# Side-chain substitutions in a minibinder for a Zobellella Hpt domain

A lone tyrosine stood out among the leucines, valines and polar residues of a helical site on the target, an Hpt domain-containing protein from Zobellella. All structures and binding outcomes described here came from predictions of the interface, and none was tested experimentally.

Target sequence: MTDWHNLQSRLPLLDRSRLAHLRQDLGVEVVKGLLTLFIEDIRQQRQEVAQAFADRDYVRLSHSCHSLKSVCGSYGVLRCQFLSEKLEAAGRREDSERVSAMTPVLLQGLEALLEEMANEVGGG

Starting binder, 65 residues: MAGMSREELEEKYREVARFIRIIYETIREKYPDTGSEEYKELQRLIDYLQRELEKIRKLIEKRAQ

The predicted pose of the binder on its target:
């Protein structure tokens, strides 16, 4: 718990050099579209994780975390990918202690990611 | 995609399909080595976008019925 919280707060959630390379390769407008699609997907999945957690629905939680793991991996968002993977596993084991400890950390990390991504889209 | 009209979904479908084409063209022109990290990263983006495309297609078909 403490280690996860400290690591999340100290590490960048988004690799800016990766975005720069994508813009160089694909063009600014394509990357803006990809980020917009990613933001929409992350926002929806974050809400789904929060709802599944509130309902104590570990199957639904694990499905949402599985989707988050894939999406974050596609954009190289390694921190949220790792957290999603671990929370998915905890949900499948019905490990209520780990689910309770890790879910707030993931939700906070996704919120910070969304804010950073929104700045990238808006800031240009 | 929840709440989108059929017309909005069709526009999104065309947009995502265009992104996939551009990424494939980038791979062909710059990263043909399937062992490179750049190829693998762009291929992961394609895989993600293909899943999104399939999701959109199913929603369009559902609304057409």

The binder met the site with two helices. On helix 1, Phe19, Ile22, Ile23 and Thr26 covered the target surface around Leu26, Val30 and Gly33. On helix 2, Leu45 and Tyr48 lay against the target's tyrosine, Tyr75. Each design made one substitution in the reference, meaning the best design so far, and was compared with it.

## R51K

Replacing Arg51 on binder helix 2 with lysine left predicted binding about the same. The arginine had formed a hydrogen bond with target Ser70, whereas lysine kept the positive charge but found no lasting partner. That bond apparently contributed little, and the starting design remained the reference.

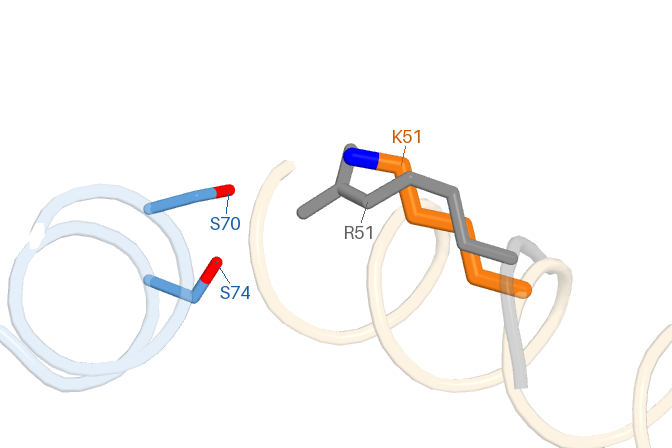
R51K near target Ser70 and Ser74, with the old side chain in gray, the new one in orange and target residues in blue. Dashes in these pictures mark polar contacts in a single prediction; the text goes by what most predictions agree on, which may be fewer bonds.

## R51H

Histidine at the same position also performed on a par with the reference in silico. Shorter than arginine and usually neutral, it gave up the bond to target Ser70, suggesting that neither reach nor positive charge mattered much here. Arg51 stayed.

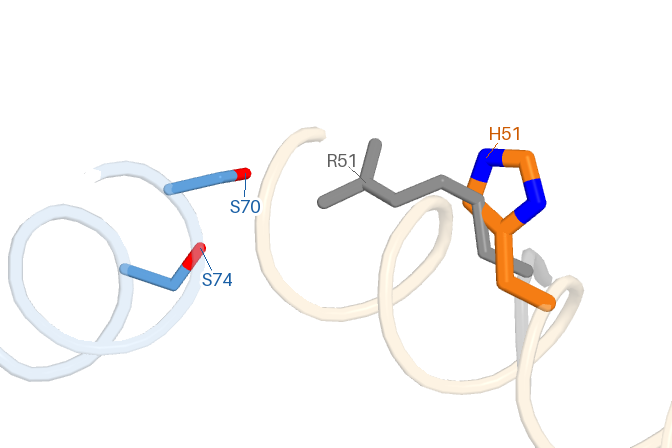
R51H beside target Ser70 and Ser74.

## K12F

With phenylalanine in place of Lys12 on binder helix 1, computed binding went down. Lysine had made a salt bridge with target Glu40, while the ring rested against target Leu37 instead. The new hydrophobic contact seemingly could not repay the loss of the charge pair, and Lys12 was retained.

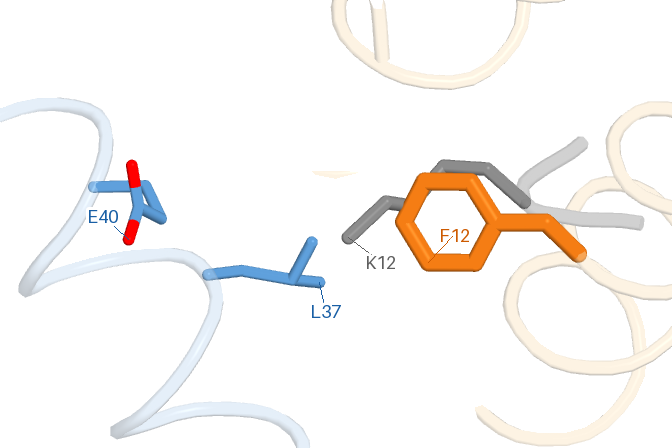
K12F with target Leu37 and Glu40.

## E52I

Changing Glu52 on binder helix 2 to isoleucine made predicted binding stronger. The glutamate had sat close to target Asp41, putting negative charges side by side. Isoleucine only grazed that aspartate, so relief from repulsion was a likelier explanation than new packing. This design became the reference.

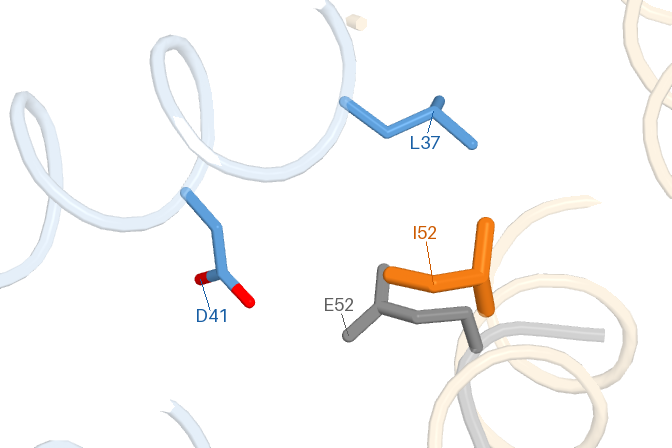
E52I next to target Leu37 and Asp41.

## F19Y

Tyrosine in place of Phe19 on binder helix 1 made no appreciable difference to computed binding. Either ring lay across target Val30, Gly33 and Leu37, where glycine's lack of a side chain left room for a broad aromatic group. The added hydroxyl brought no evident benefit and was not kept.

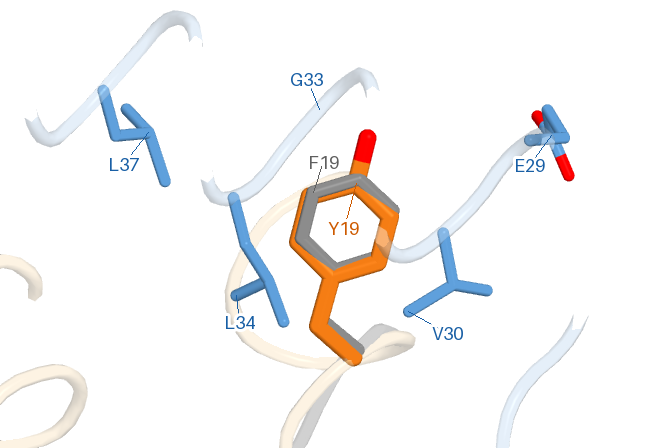
F19Y among target Glu29, Val30, Gly33, Leu34 and Leu37.

## Y48Q

The design with glutamine replacing Tyr48 on binder helix 2 underperformed in silico. Tyrosine had hydrogen-bonded to target Asp41 while fitting against Val71, Ser74 and Tyr75. Glutamine kept only the Val71 contact, although binder Phe19 picked up target Leu34. A flexible amide probably could not match the ring's surface and reach, so Tyr48 stayed.

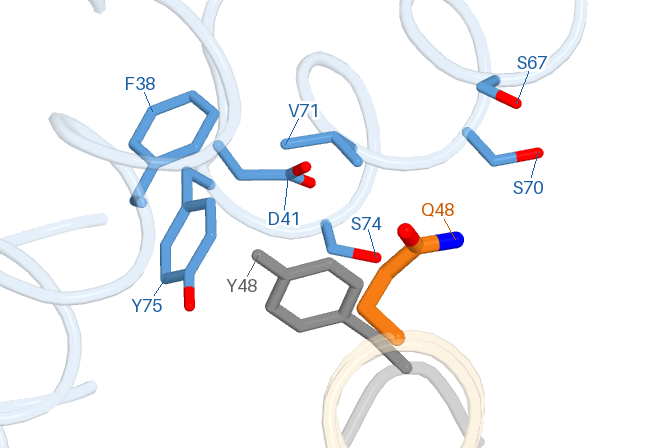
Y48Q with surrounding target residues, including Asp41, Val71, Ser74 and Tyr75.

## L49F

Predicted binding was weaker when Leu49 on binder helix 2 became phenylalanine. The ring kept leucine's contact with target Leu34 and also reached Leu37, while binder Leu42 came away from target Leu26. The extra bulk may have disturbed how the helix sat, despite adding local contact. The substitution was dropped.

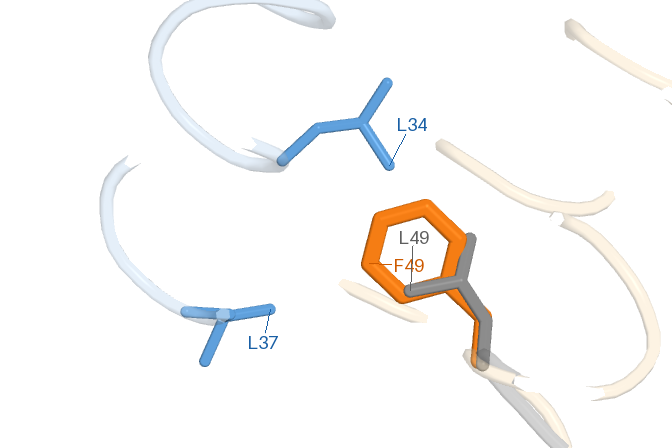
L49F beside target Leu34 and Leu37.

## K12M

Substituting methionine for binder Lys12 sent computed binding sharply down. The complex could not be modelled reliably, so nothing could be said about methionine's contacts. Like phenylalanine, it lacked the charge needed to pair with target Glu40, although that did not explain why this fall was larger. The reference kept its lysine.

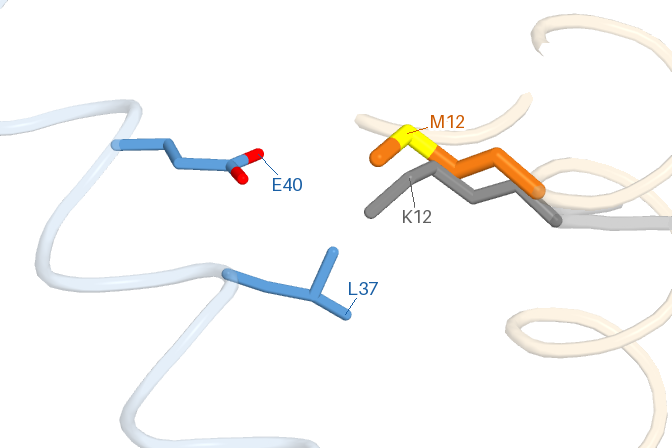
K12M shown with target Leu37 and Glu40.

## L49Q

Glutamine in place of binder Leu49 outperformed the reference in silico. It lay against target Leu34 as leucine had, but its neighbours changed: binder Phe19 gained contact with target Leu34, and binder Ile52 with target Leu37. A slimmer, more flexible side chain may have let the helices settle in a way that leucine and phenylalanine did not.

Binder Leu42 again lost contact with target Leu26, so that loss alone was unlikely to explain the L49F result. The design carrying E52I and L49Q became the reference.

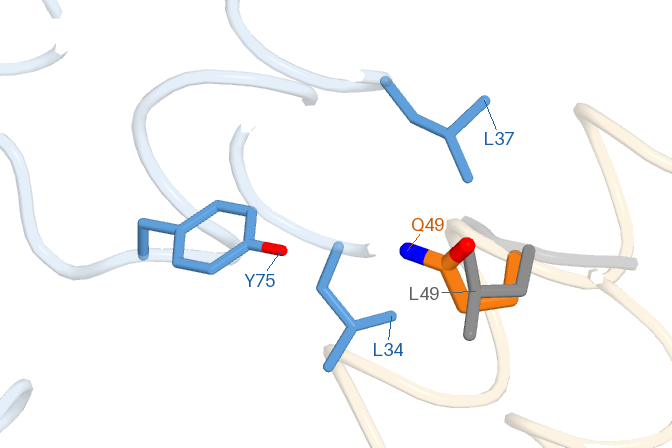
L49Q with target Leu34, Leu37 and Tyr75.

## R44G

Computed binding held steady when Arg44 on binder helix 2 became glycine. Arginine had only brushed target Gly73 and Ser74, and glycine still skimmed Ser74. Elsewhere, binder Arg18 paired with target Glu29, and binder Leu45 reached target Leu22 and Ser74. These additions brought no net gain, and the substitution was set aside.

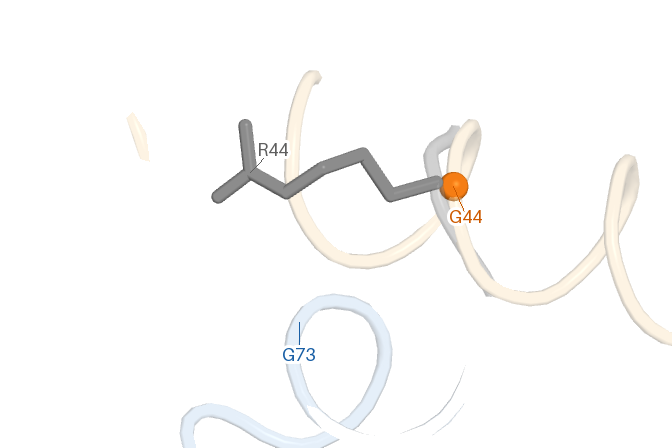
R44G near target Gly73.

## L45I

Exchanging Leu45 on binder helix 2 for isoleucine gave much the same predicted binding. Contact with target Tyr75 survived, and the new side chain also met Leu22 and Leu34. However, binder Arg44 came close to target Arg18, and repulsion between them may have offset the added packing. Leu45 remained.

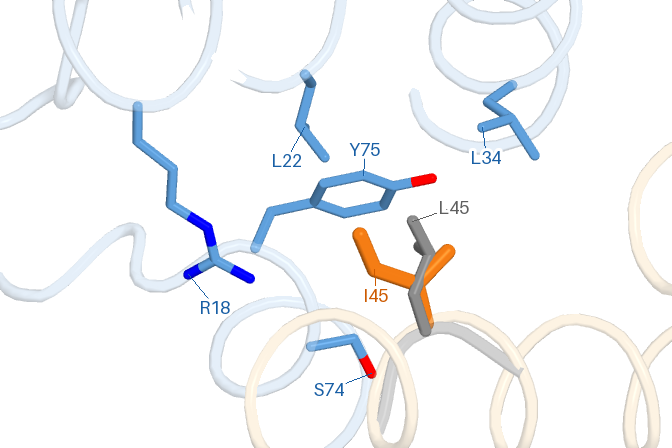
L45I among target Arg18, Leu22, Leu34, Ser74 and Tyr75.

## R51E

Reversing the charge of binder Arg51 with glutamate produced a design that roughly tied with the reference in silico. The hydrogen bond to target Ser70 disappeared without a local replacement, while binder Arg18 gained a salt bridge to target Glu29. Together with lysine and histidine, this pointed to a tolerant position. The reference was unchanged.

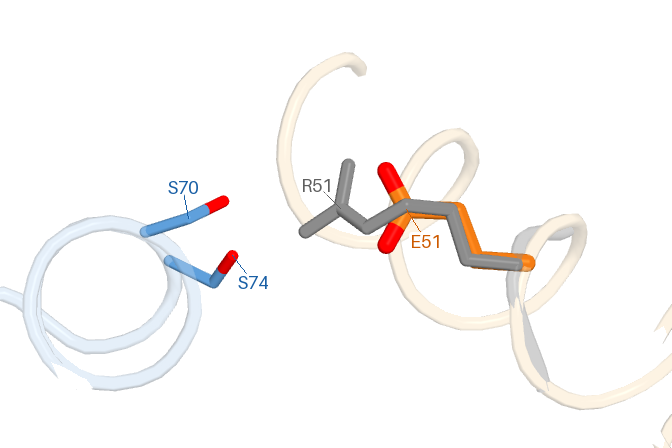
R51E alongside target Ser70 and Ser74.

## K55R

Arginine in place of Lys55 on binder helix 2 left computed binding essentially level. Both residues formed a salt bridge with target Asp41, the aspartate that binder Glu52 had once faced. Either positive group seemed to suit this acidic spot, and lysine was kept.

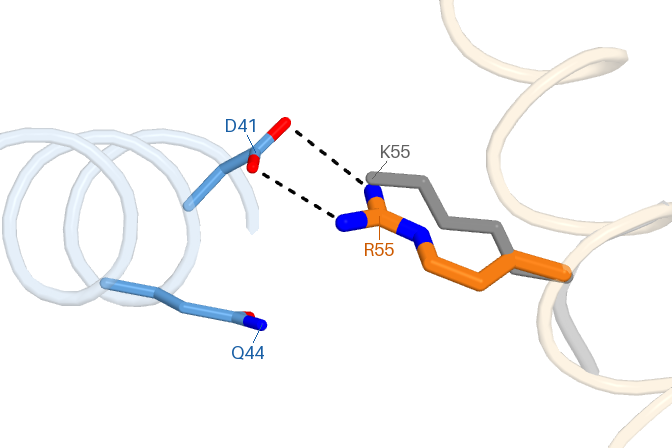
K55R with target Asp41 and Gln44.

## F19Y in the Gln49 background

Tyrosine at binder position 19, now combined with Gln49, again had little effect on predicted binding. It covered target Val30, Gly33, Leu34 and Leu37 just as phenylalanine did. Binder Arg18 paired with target Glu29, while binder Arg44 approached the similarly charged target Arg18. The shared ring appeared to be the useful feature, and Phe19 stayed.

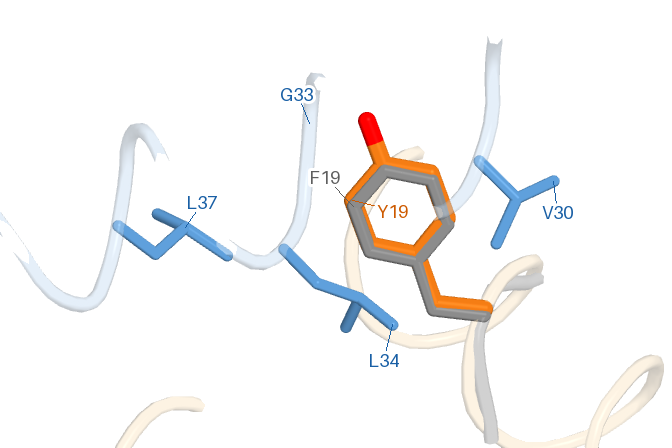
F19Y against target Val30, Gly33, Leu34 and Leu37.

## L42V

Shortening Leu42 on binder helix 2 to valine made predicted binding much weaker. Leucine had made only glancing contact with target Leu22, and valine made none that persisted. Binder Tyr31 and Glu41 lost their packing against target Asp25 and Arg18, respectively. Meanwhile, binder Arg18, Ile23 and Lys30 gained contacts with target Glu29, Leu34 and Asp25, in that order.

Leucine's own contact could hardly explain so large a loss. It may have supported the binder's fold, since valine fills less space and is less favorable in helices. Leu42 was retained.

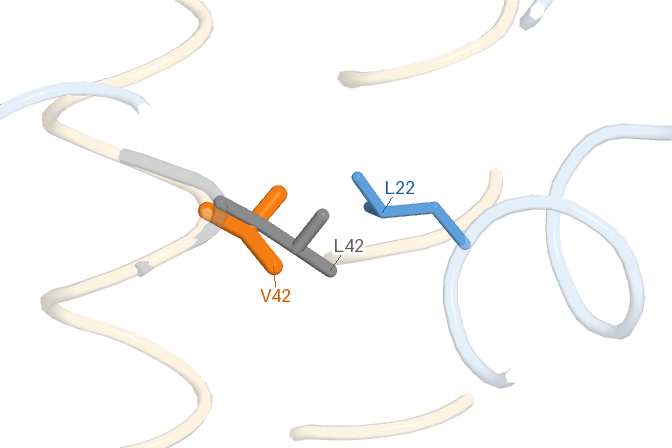
L42V near target Leu22.

## I23S

The design with serine replacing Ile23 on binder helix 1 underperformed by a wide margin in silico. Isoleucine had nestled against target Leu26, whereas serine scarcely reached Leu26, Val30 or Leu34. Binder Phe19 also lost target Leu34 and Leu37, and binder Thr26 lost target Asp25.

New packing by binder Lys30 and Leu42 against target Asp25, and by binder Leu45 against target Leu22, did not compensate. A small polar residue probably left this hydrophobic patch poorly filled, and Ile23 stayed.

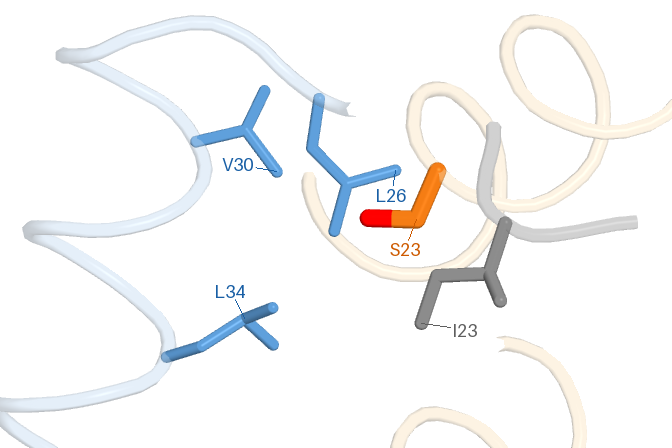
I23S with target Leu26, Val30 and Leu34.

## R18F

Computed binding hardly moved when Arg18 on binder helix 1 became phenylalanine. Both side chains made only marginal contact with target Val30. The position seemed too peripheral for a hydrophobic ring to help, and the substitution was not carried forward.

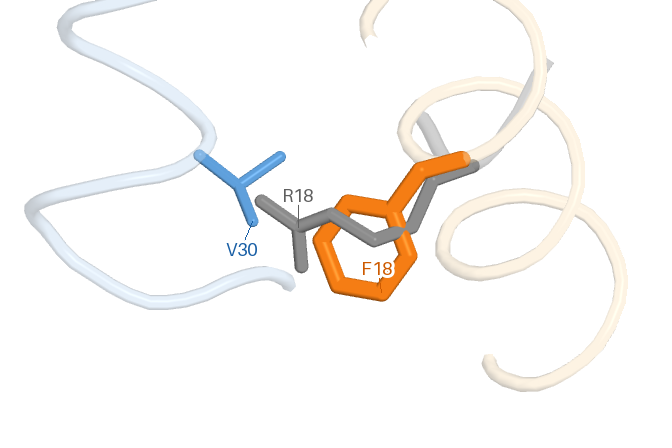
Binder substitution R18F beside target Val30.

## Q43M

Methionine in place of Gln43 on binder helix 2 performed about as well as the reference in silico. Neither residue engaged the target consistently, so the more hydrophobic side chain presumably had nothing there to cover. Gln43 remained.

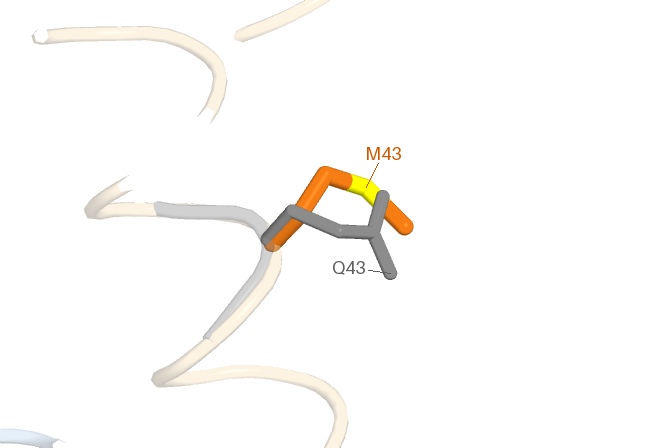
Q43M, with no target residue close enough to be drawn.

## K30R

Changing Lys30 on binder helix 1 to arginine left predicted binding similar. Arginine preserved the salt bridge with target Asp25 and added packing against it. The charge pair probably supplied most of what this position offered, and the reference kept Lys30.

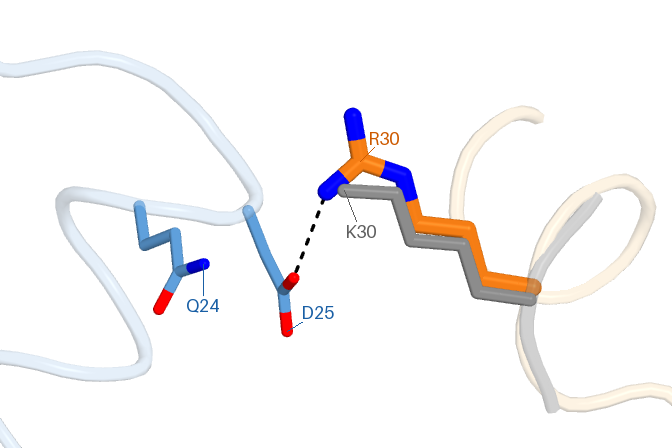
K30R next to target Gln24 and Asp25.

## The final design and what the target favored

The best design carried E52I and L49Q. Its predicted binding was far stronger than that of the starting design, and its interface was modelled with confidence.

Final sequence: MAGMSREELEEKYREVARFIRIIYETIREKYPDTGSEEYKELQRLIDYQQRILEKIRKLIEKRAQ

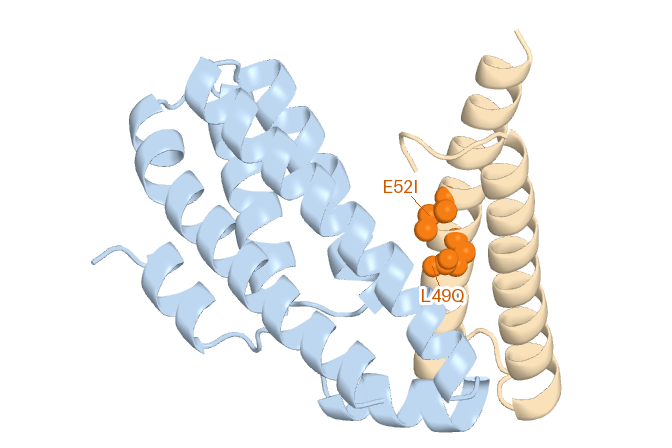
The final complex, with the target in pale blue, the binder in pale orange and the E52I and L49Q side chains as orange spheres.

On binder helix 1, the predictions favored hydrophobic cover for the target's nonpolar patch: Ile23 against Leu26, and phenylalanine or tyrosine at position 19 across Val30, Gly33, Leu34 and Leu37. Binder Val16 also met target Leu37. Target Asp25 was held by binder Thr26, the loop residue Tyr31 and a positive side chain at position 30. Binder Lys12 was preferred over both hydrophobic replacements, although its salt bridge to target Glu40 was not among the final contacts.

On helix 2, the predictions favored Tyr48, which bonded to target Asp41 and joined leucine or isoleucine at position 45 against target Tyr75. They also favored glutamine at 49 and uncharged isoleucine at 52, with either lysine or arginine at 55 pairing with target Asp41. Binder positions 18, 43, 44 and 51 tolerated the substitutions tried without gaining from them.

The changes to avoid, according to the predictions, were placing a negative charge beside target Asp41, putting a bulky ring at binder position 49, removing the ring at 48 or the charge at 12, and shrinking Ile23 or Leu42, even though the latter made so little contact with the target.